The target is peptidyl-prolyl cis-trans isomerase.

Target sequence: MSTVKNGSSVKVHYRGTLNDGTEFDSSYERGETLDFQVGTGQMIPGFDSGVVGMTAGETKTITIEPEMGYGNVNPQAITEVAKTQFPDDFDFAIGATVHGQGPQGPIMAKILAENPDTIQLDFNHPLAGETLTFEVEMVEIS

Starting nanobody, numbered sequentially along the chain: QVQLVESGGGLVQAEGSLRLSCLVSGDISSLAIMGWYRQAPGKQREFVARIGSNGSPEYADSVRGRFTISKDNSKKTLYLQMGSLQPEDTAVYYCRLTGVRIYWGQGTQVTVSS

Computed backbone of the complex, before any changes:
């Protein structure tokens, strides 16, 4: 019985979900396995380490905390922006994504709050602070 | 599969500028983080800059204010505009794309003469 160890070449299927159950990524949607060599830095660390010990045909749930995934929330990436920087009829819906031009090119942020003259925007990566849940199916170990 | 090809490296005088490009081929996650790393002779590869799927940049302290990362999603190209270059910026610069899987380019040499 072959088990995954550092150095193993593997083919997996996976489905990734956020804390609220929202699916953010899936190999099944792309119609092909994710193929990599374990322990060589080809995958984010939490995913890479999480498949160690699996056997072919096994399905395993891997939970990856933010520090091992896409990072913790950076409070300095949350900032106040004047409403005058937006069109007069702009809808400042809380939780909505805004697209704009930053000093360094195109940028997206999430609206966290609306104040009288400003809005609070979150410029963190969309998955910052999220615990990632992967359901992993081990298809092949070589 | 995803491939990353860097270009734009070369020899430049101190205080000069260079613009690096990284062309991405293949299907990439809309949530992928793209970035630049560098490795000077005899040193470990170190972080330079990254840009999230939302366009928000992050820089190493050593380059903040001098380098600008950007991307053009329609051209599938990542850029690093490097200004006020110093000899200590001499390194091979690597493009990196991080989804669940991590991809690296082959690197492009940047040499800053004094």
């Amino acid at each position: 019985m072959s088990t995954v160890k550092n150095g193993s070449s593997v083919k997996v299927h996976y489905r990734g979900t956020l804390n609220d159950g929202t699916e953010f990524d899936s190999s099944y949607e792309r119609g092909e396995t994710l193929d990599f060599q374990v322990g060589t830095g080809q995958m984010i660390p939490g995913f890479d380490s999480g498949v160690v010990g699996m056997t072919a045909g096994e399905t395993k749930t891997i939970t990856i905390e933010p520090e091992m995934g896409y990072g913790n929330v950076n409070p300095q990436a949350i900032t106040e922006v004047a409403k005058t920087q937006f069109p007069d009829d702009f809808d400042f819906a809380i939780g909505a994504t805004v697209h704009g031009q930053g000093p360094q090119g195109p940028i997206m942020a999430k609206i966290l709050a609306e104040n009288p003259d400003t809005i609070q925007l979150d410029f963190n990566h969309p998955l910052a602070g999220e615990t990632l849940t992967f359901e992993v199916e081990m298809v092949e170990i070589s | 599969q995803v491939q990353l090809v860097e270009s734009g490296g070369g020899l430049v005088q101190a205080e000069g500028s260079l613009r690096l490009s990284c062309l991405v081929s293949g299907d990439i996650s809309s949530l992928a983080i793209m970035g630049w790393y560098r490795q000077a002779p005899g040193k470990q590869r170190e972080f330079v800059a990254r840009i999230g799927s939302n366009g928000s940049p992050e820089y190493a302290d050593s380059v903040r204010g001098r380098f600008t990362i950007s991307k053009d999603n329609s051209k599938k190209t990542l850029y690093l505009q490097m200004g006020s270059l110093q000899p200590e910026d001499t390194a091979v610069y690597y493009c990196r794309l991080t989804g669940v899987r991590i991809y690296w380019g082959q690197g492009t040499q940047v040499t800053v003469s004094s």

All structures and changes in binding described here are computed, and none has been checked by measurement.

## Round 1: position 99

Problem: With the starting nanobody as the reference, what does lysine in place of Gly99 in CDR3 do?

Solution: Predicted binding is reduced. Gly99 only grazes the target's Ile44 and Tyr70, and the lysine variant has no reliable pose to explain the loss. The reference stays.

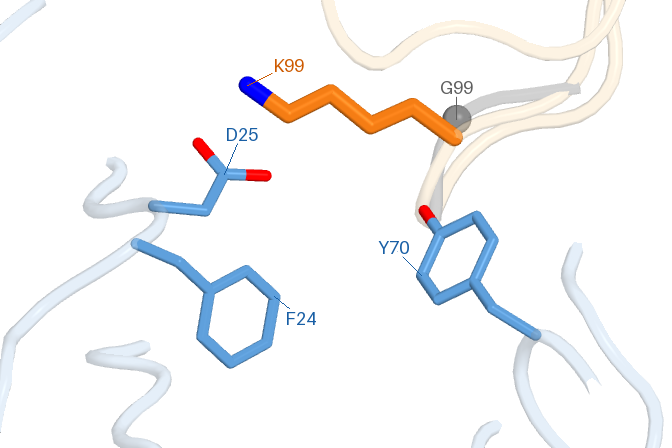
Lysine (orange) in place of Gly99 (gray), with target Phe24, Asp25 and Tyr70 (blue). Dashes in these pictures mark polar contacts in a single prediction; a bond that most other predictions lack is treated as absent in the text.

## Round 2: position 31

Problem: How does aspartate in place of Leu31 in CDR1 fare?

Solution: It is computed to be strongly unfavorable and is dropped. Leu31 rests against target Phe24, Pro126 and Leu127, and its backbone hydrogen-bonds to His125. The variant cannot be placed confidently, probably because a charge suits this greasy patch poorly.

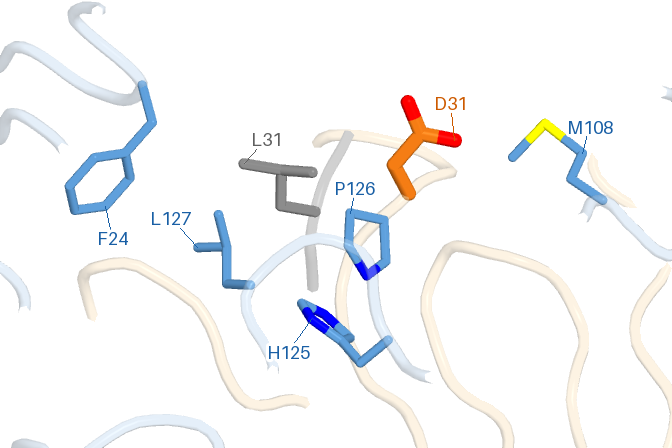
Aspartate in place of Leu31, overlaid on the reference pose, with target Phe24, Pro126 and Leu127.

## Round 3: positions 34, 99 and 100

Problem: What follows from leucine in place of Met34 in CDR1, with arginine in place of Gly99 and leucine in place of Val100 in CDR3?

Solution: Predicted binding is essentially unchanged, so none is kept. Like valine, Leu100 sits among target Tyr14, Phe47 and Phe134 and shares a backbone hydrogen bond with Ile44. It trades packing on Met43 for Ile44 and Leu34, while the binder's Arg101 loses Leu34. Arg99 hardly touches the target, and binder position 34 makes no steady contact.

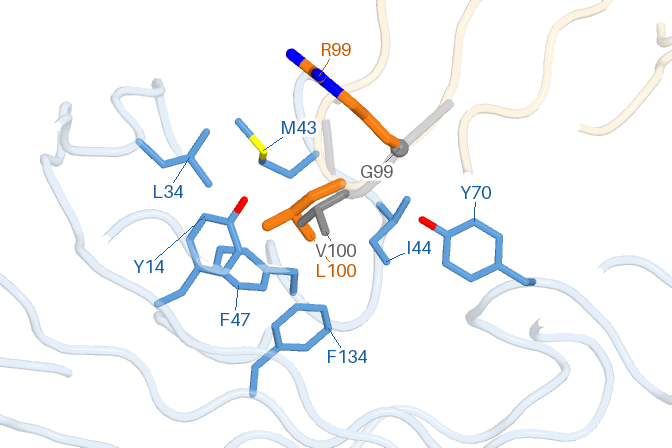
Leucine in place of Val100 and arginine in place of Gly99, with target Tyr14, Phe47, Tyr70 and Phe134.

## Round 4: positions 33, 56 and 57

Problem: What about phenylalanine in place of Ile33 in CDR1, plus proline in place of Ser56 and arginine in place of Pro57 in CDR2?

Solution: Predicted binding is greatly reduced, and all three are discarded. In the reference, Ile33 meets target Tyr70 and His125, Ser56 hydrogen-bonds to the Phe123 backbone, and Pro57 touches Gln104. No dependable pose emerges, and no single mutation can be blamed.

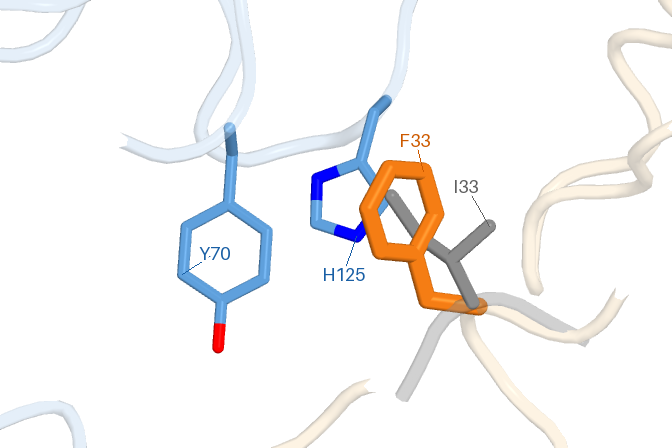
Phenylalanine in place of Ile33, overlaid on the reference pose, with target Tyr70 and His125.

## Round 5: positions 30, 34 and 100

Problem: How does the binder respond to tyrosine in place of Ser30 in CDR1, leucine in place of Met34 and leucine in place of Val100?

Solution: The set is computed to be favorable and becomes the reference. Leu100 fills the hydrophobic pocket as in round 3, while binder positions 30 and 34 have no steady contacts. The binder's Leu31 loses target Phe24, and Arg101 loses target Leu34. Since both leucines also appeared in a neutral set, the source of the gain is unclear.

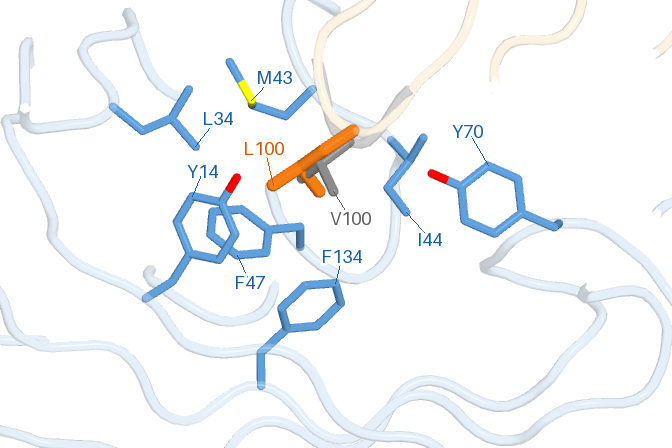
Leucine in place of Val100, with target Tyr14, Leu34, Ile44, Phe47 and Phe134.

## Round 6: position 100

Problem: What is the effect of threonine in place of Leu100?

Solution: Predicted binding falls sharply, so leucine stays. Its contacts with target Tyr14, Leu34, Ile44, Phe47 and Phe134 give way to an uncertain pose. Threonine is about the size of the tolerated valine, which suggests that the pocket disfavors its hydroxyl.

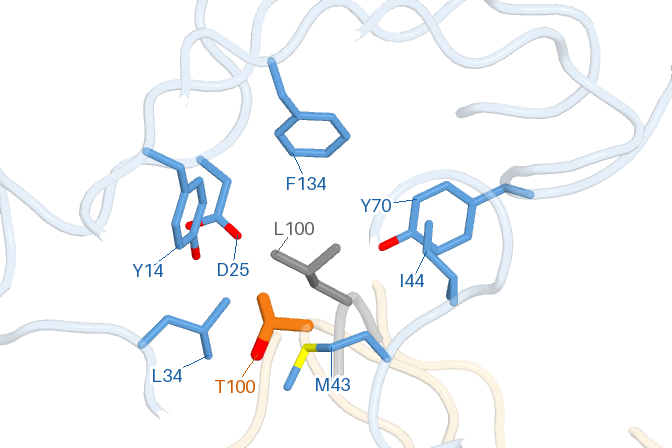
Threonine in place of Leu100, overlaid on the reference pose, with target Tyr14, Leu34 and Phe134.

## Round 7: position 99

Problem: How does tryptophan in place of Gly99 compare?

Solution: It is computed to be unfavorable and is not kept. Where glycine makes little contact, tryptophan hydrogen-bonds to target Asp25 and lies against Tyr70 and Leu127. These added contacts do not explain the loss.

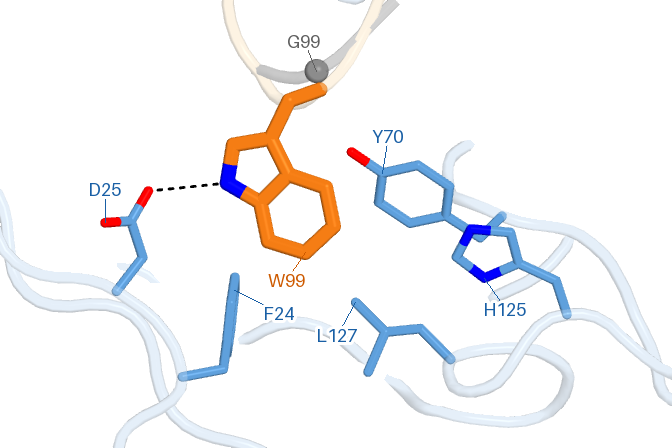
Tryptophan in place of Gly99, with target Asp25, Tyr70 and Leu127.

## Round 8: position 56

Problem: What happens with phenylalanine in place of Ser56 in CDR2?

Solution: Predicted binding is improved, giving a new reference. Serine by now only brushes target Phe123, whereas the ring reaches Ala77 in a helix, plausibly burying more nonpolar surface.

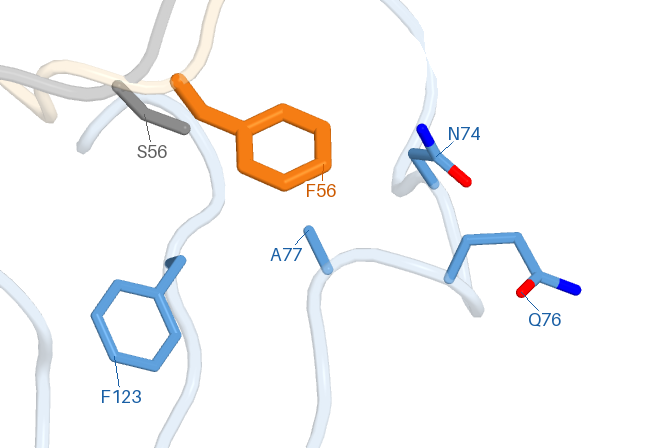
Phenylalanine in place of Ser56, with target Gln76, Ala77 and Phe123.

## Round 9: position 30

Problem: Does phenylalanine in place of Tyr30 matter?

Solution: The computed effect is neutral, and tyrosine remains. Tyr30 now leans on target Pro126. Phenylalanine keeps that contact and adds Met108, while the binder's Phe56 picks up Phe123. The hydroxyl seems dispensable.

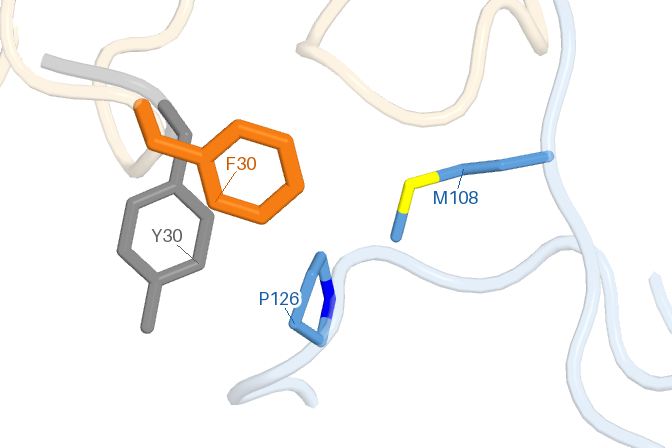
Phenylalanine in place of Tyr30, with target Met108 and Pro126.

## Round 10: position 54

Problem: What comes of threonine in place of Asn54 in CDR2?

Solution: The mutation is computed to be favorable and joins the reference. Both residues hydrogen-bond to the backbones of target Met108 and Phe123, but threonine packs against these two instead of Asn124 and His125. Its methyl group may suit their nonpolar side chains. Nearby, the binder's Phe56 gains target Gln76 and Phe123, and Glu58 hydrogen-bonds to Asn74.

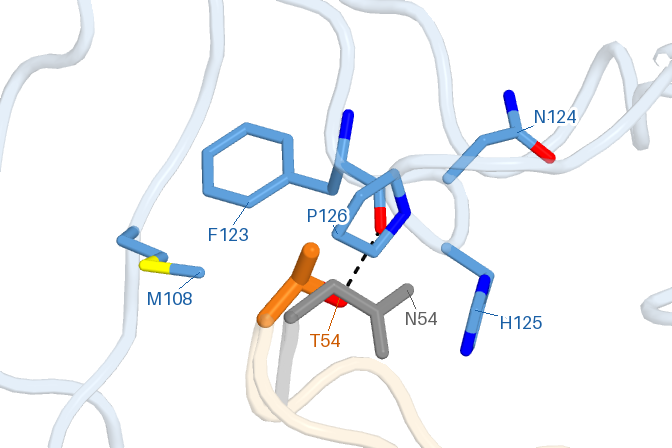
Threonine in place of Asn54, with target Met108, Phe123, Asn124 and His125.

## Round 11: position 99

Problem: What does lysine in place of Gly99 do in the current reference?

Solution: Predicted binding is about the same, and glycine stays. Either residue merely skims target Ile44 and Tyr70. The contrast with round 1 suggests that a mutation's effect depends on the rest of the binder.

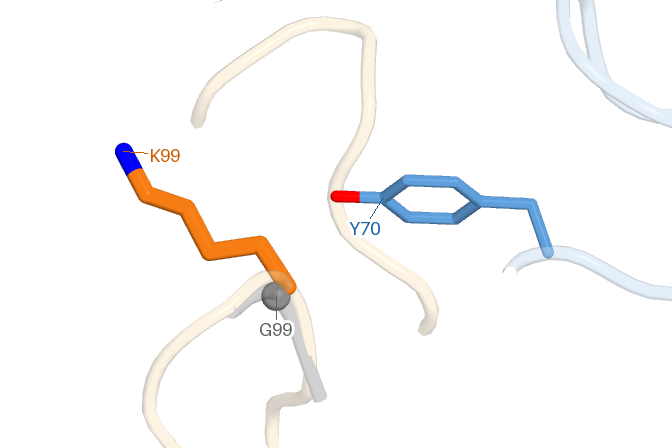
Lysine in place of Gly99, with target Tyr70.

## Round 12: position 30

Problem: How does isoleucine in place of Tyr30 fare?

Solution: Predicted binding holds level, so Tyr30 is retained. Contact shifts from target Pro126 to Met108, and an aromatic ring appears unnecessary here.

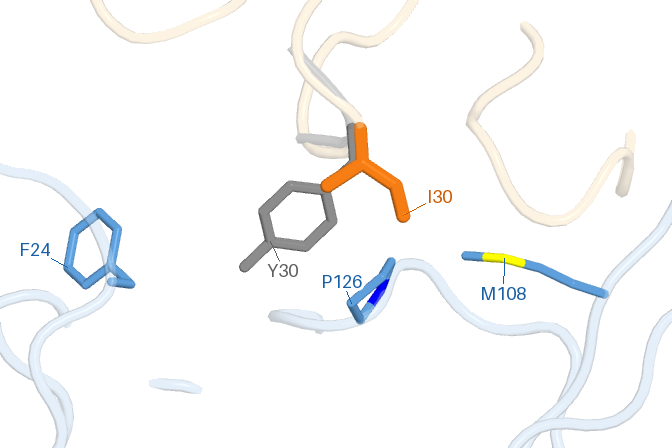
Isoleucine in place of Tyr30, with target Met108 and Pro126.

## Round 13: position 33

Problem: What does threonine in place of Ile33 bring?

Solution: It is computed to be neutral and is left out. Isoleucine packs against target Tyr70 and His125, while threonine scarcely reaches His125. The binder's Leu100 gains Met43 and a backbone hydrogen bond to Tyr70, and Ile102 loses Ile44, so the shifts may cancel.

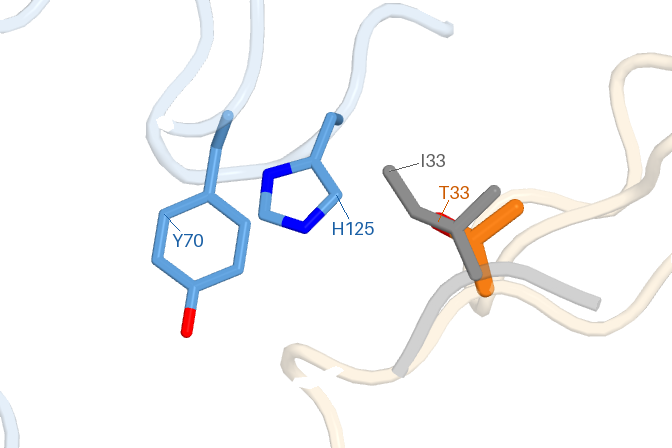
Threonine in place of Ile33, with target Tyr70 and His125.

## Round 14: position 54

Problem: What results from aspartate in place of Thr54?

Solution: Predicted binding is much reduced, and threonine stays. The hydrogen bonds and packing with target Met108 and Phe123 vanish, leaving only a contact with Asn124. The binder's Phe56 also loses Phe123, and Glu58 loses Asn74. Unlike asparagine or threonine, a charged aspartate side chain cannot donate a hydrogen bond to a backbone carbonyl, a likely cause.

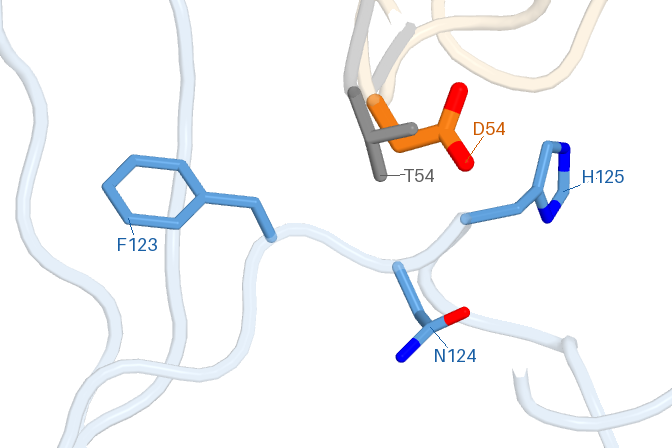
Aspartate in place of Thr54, with the reference overlaid on the variant's pose, near target Phe123, Asn124 and His125.

## Round 15: position 99

Problem: And glutamine in place of Gly99?

Solution: Predicted binding is effectively unchanged, as is the reference. Glutamine, like glycine, makes only glancing contact with target Ile44 and Tyr70.

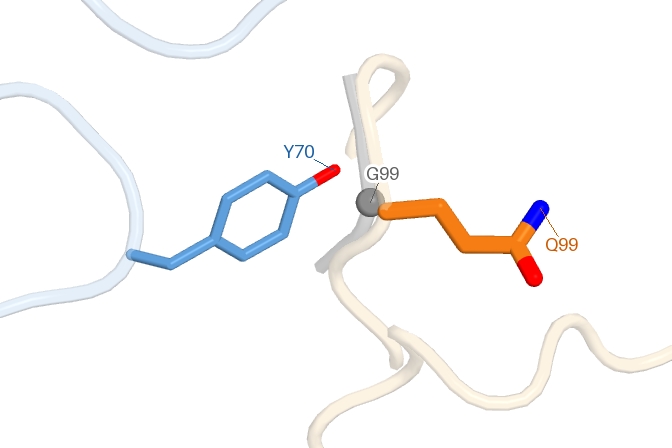
Glutamine in place of Gly99, with target Tyr70.

## Round 16: positions 52 and 57

Problem: What do leucine in place of Gly52 and threonine in place of Pro57 do together in CDR2?

Solution: Predicted binding is improved, and both enter the reference. Leu52 settles against target Asn124 and His125, where glycine had no steady contact, while position 57 has none before or after. Target Tyr70 gains a hydrogen bond from the Leu100 backbone and loses contact with Leu31. Leu52 may be filling a gap, but neither mutation is tested alone.

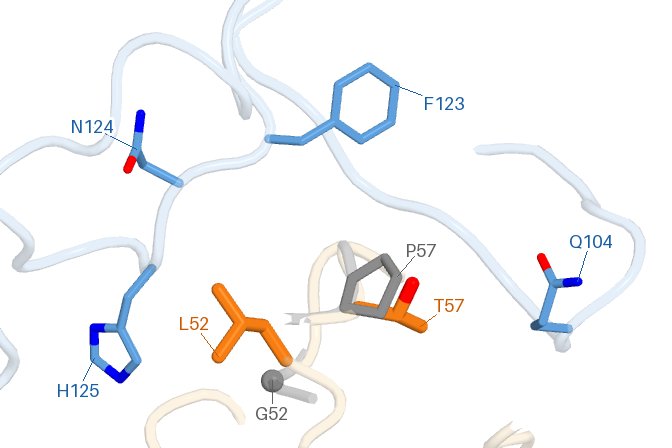
Leucine in place of Gly52 and threonine in place of Pro57, with target Gln104, Asn124 and His125.

## Round 17: positions 29, 32 and 98

Problem: What about aspartate in place of Ser29 and serine in place of Ala32 in CDR1, with methionine in place of Thr98 in CDR3?

Solution: The trio is computed to make little difference and is not adopted. Positions 29 and 32 form no lasting contacts. Met98 grazes target Ile44 and Tyr70 as threonine does, adding only a light touch on Gly69.

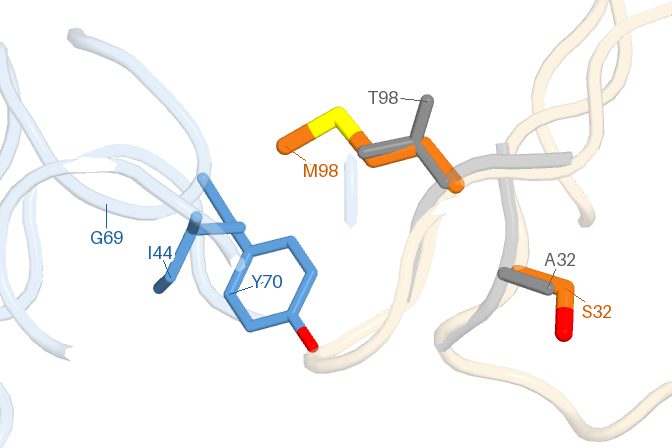
Methionine in place of Thr98 and serine in place of Ala32, with target Ile44, Gly69 and Tyr70.

## What the target wants

The best design comes from round 16 and carries Tyr30, Leu34, Leu52, Thr54, Phe56, Thr57 and Leu100. Its interface is confidently modelled, and its predicted binding is far better than the starting nanobody's.

Final sequence: QVQLVESGGGLVQAEGSLRLSCLVSGDISYLAILGWYRQAPGKQREFVARILSTGFTEYADSVRGRFTISKDNSKKTLYLQMGSLQPEDTAVYYCRLTGLRIYWGQGTQVTVSS

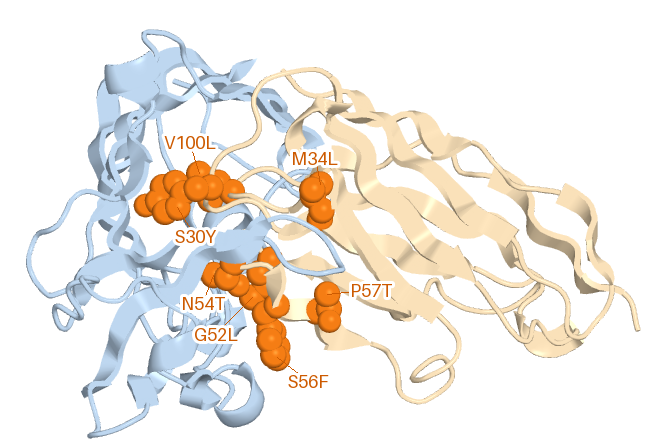
The final complex, with the target pale blue, the binder pale orange and mutated side chains as orange spheres.

In CDR3, the predictions favor a nonpolar residue such as leucine at 100, in the target pocket lined by Tyr14, Leu34, Phe47 and Phe134. Hydrogen bonds from binder positions 100, 101 and 102 to the backbones of target Ile44, Asp35 and Gln42 hold this loop. In CDR1, they favor leucine at 31 against target Pro126 and Leu127.

In CDR2, they favor a neutral hydrogen-bond donor at 54, with threonine the best tried, beside target Met108 and Phe123. They also favor phenylalanine at 56 against Gln76, Ala77 and Phe123, and the pairing of Leu52 with Thr57.

Binder positions 30 and 33 tolerate some variation, and nothing tried at 99 beats glycine. The predictions argue against tryptophan at 99 and, most strongly, against aspartate at 31 or 54, threonine at 100, and the combination of Phe33, Pro56 and Arg57.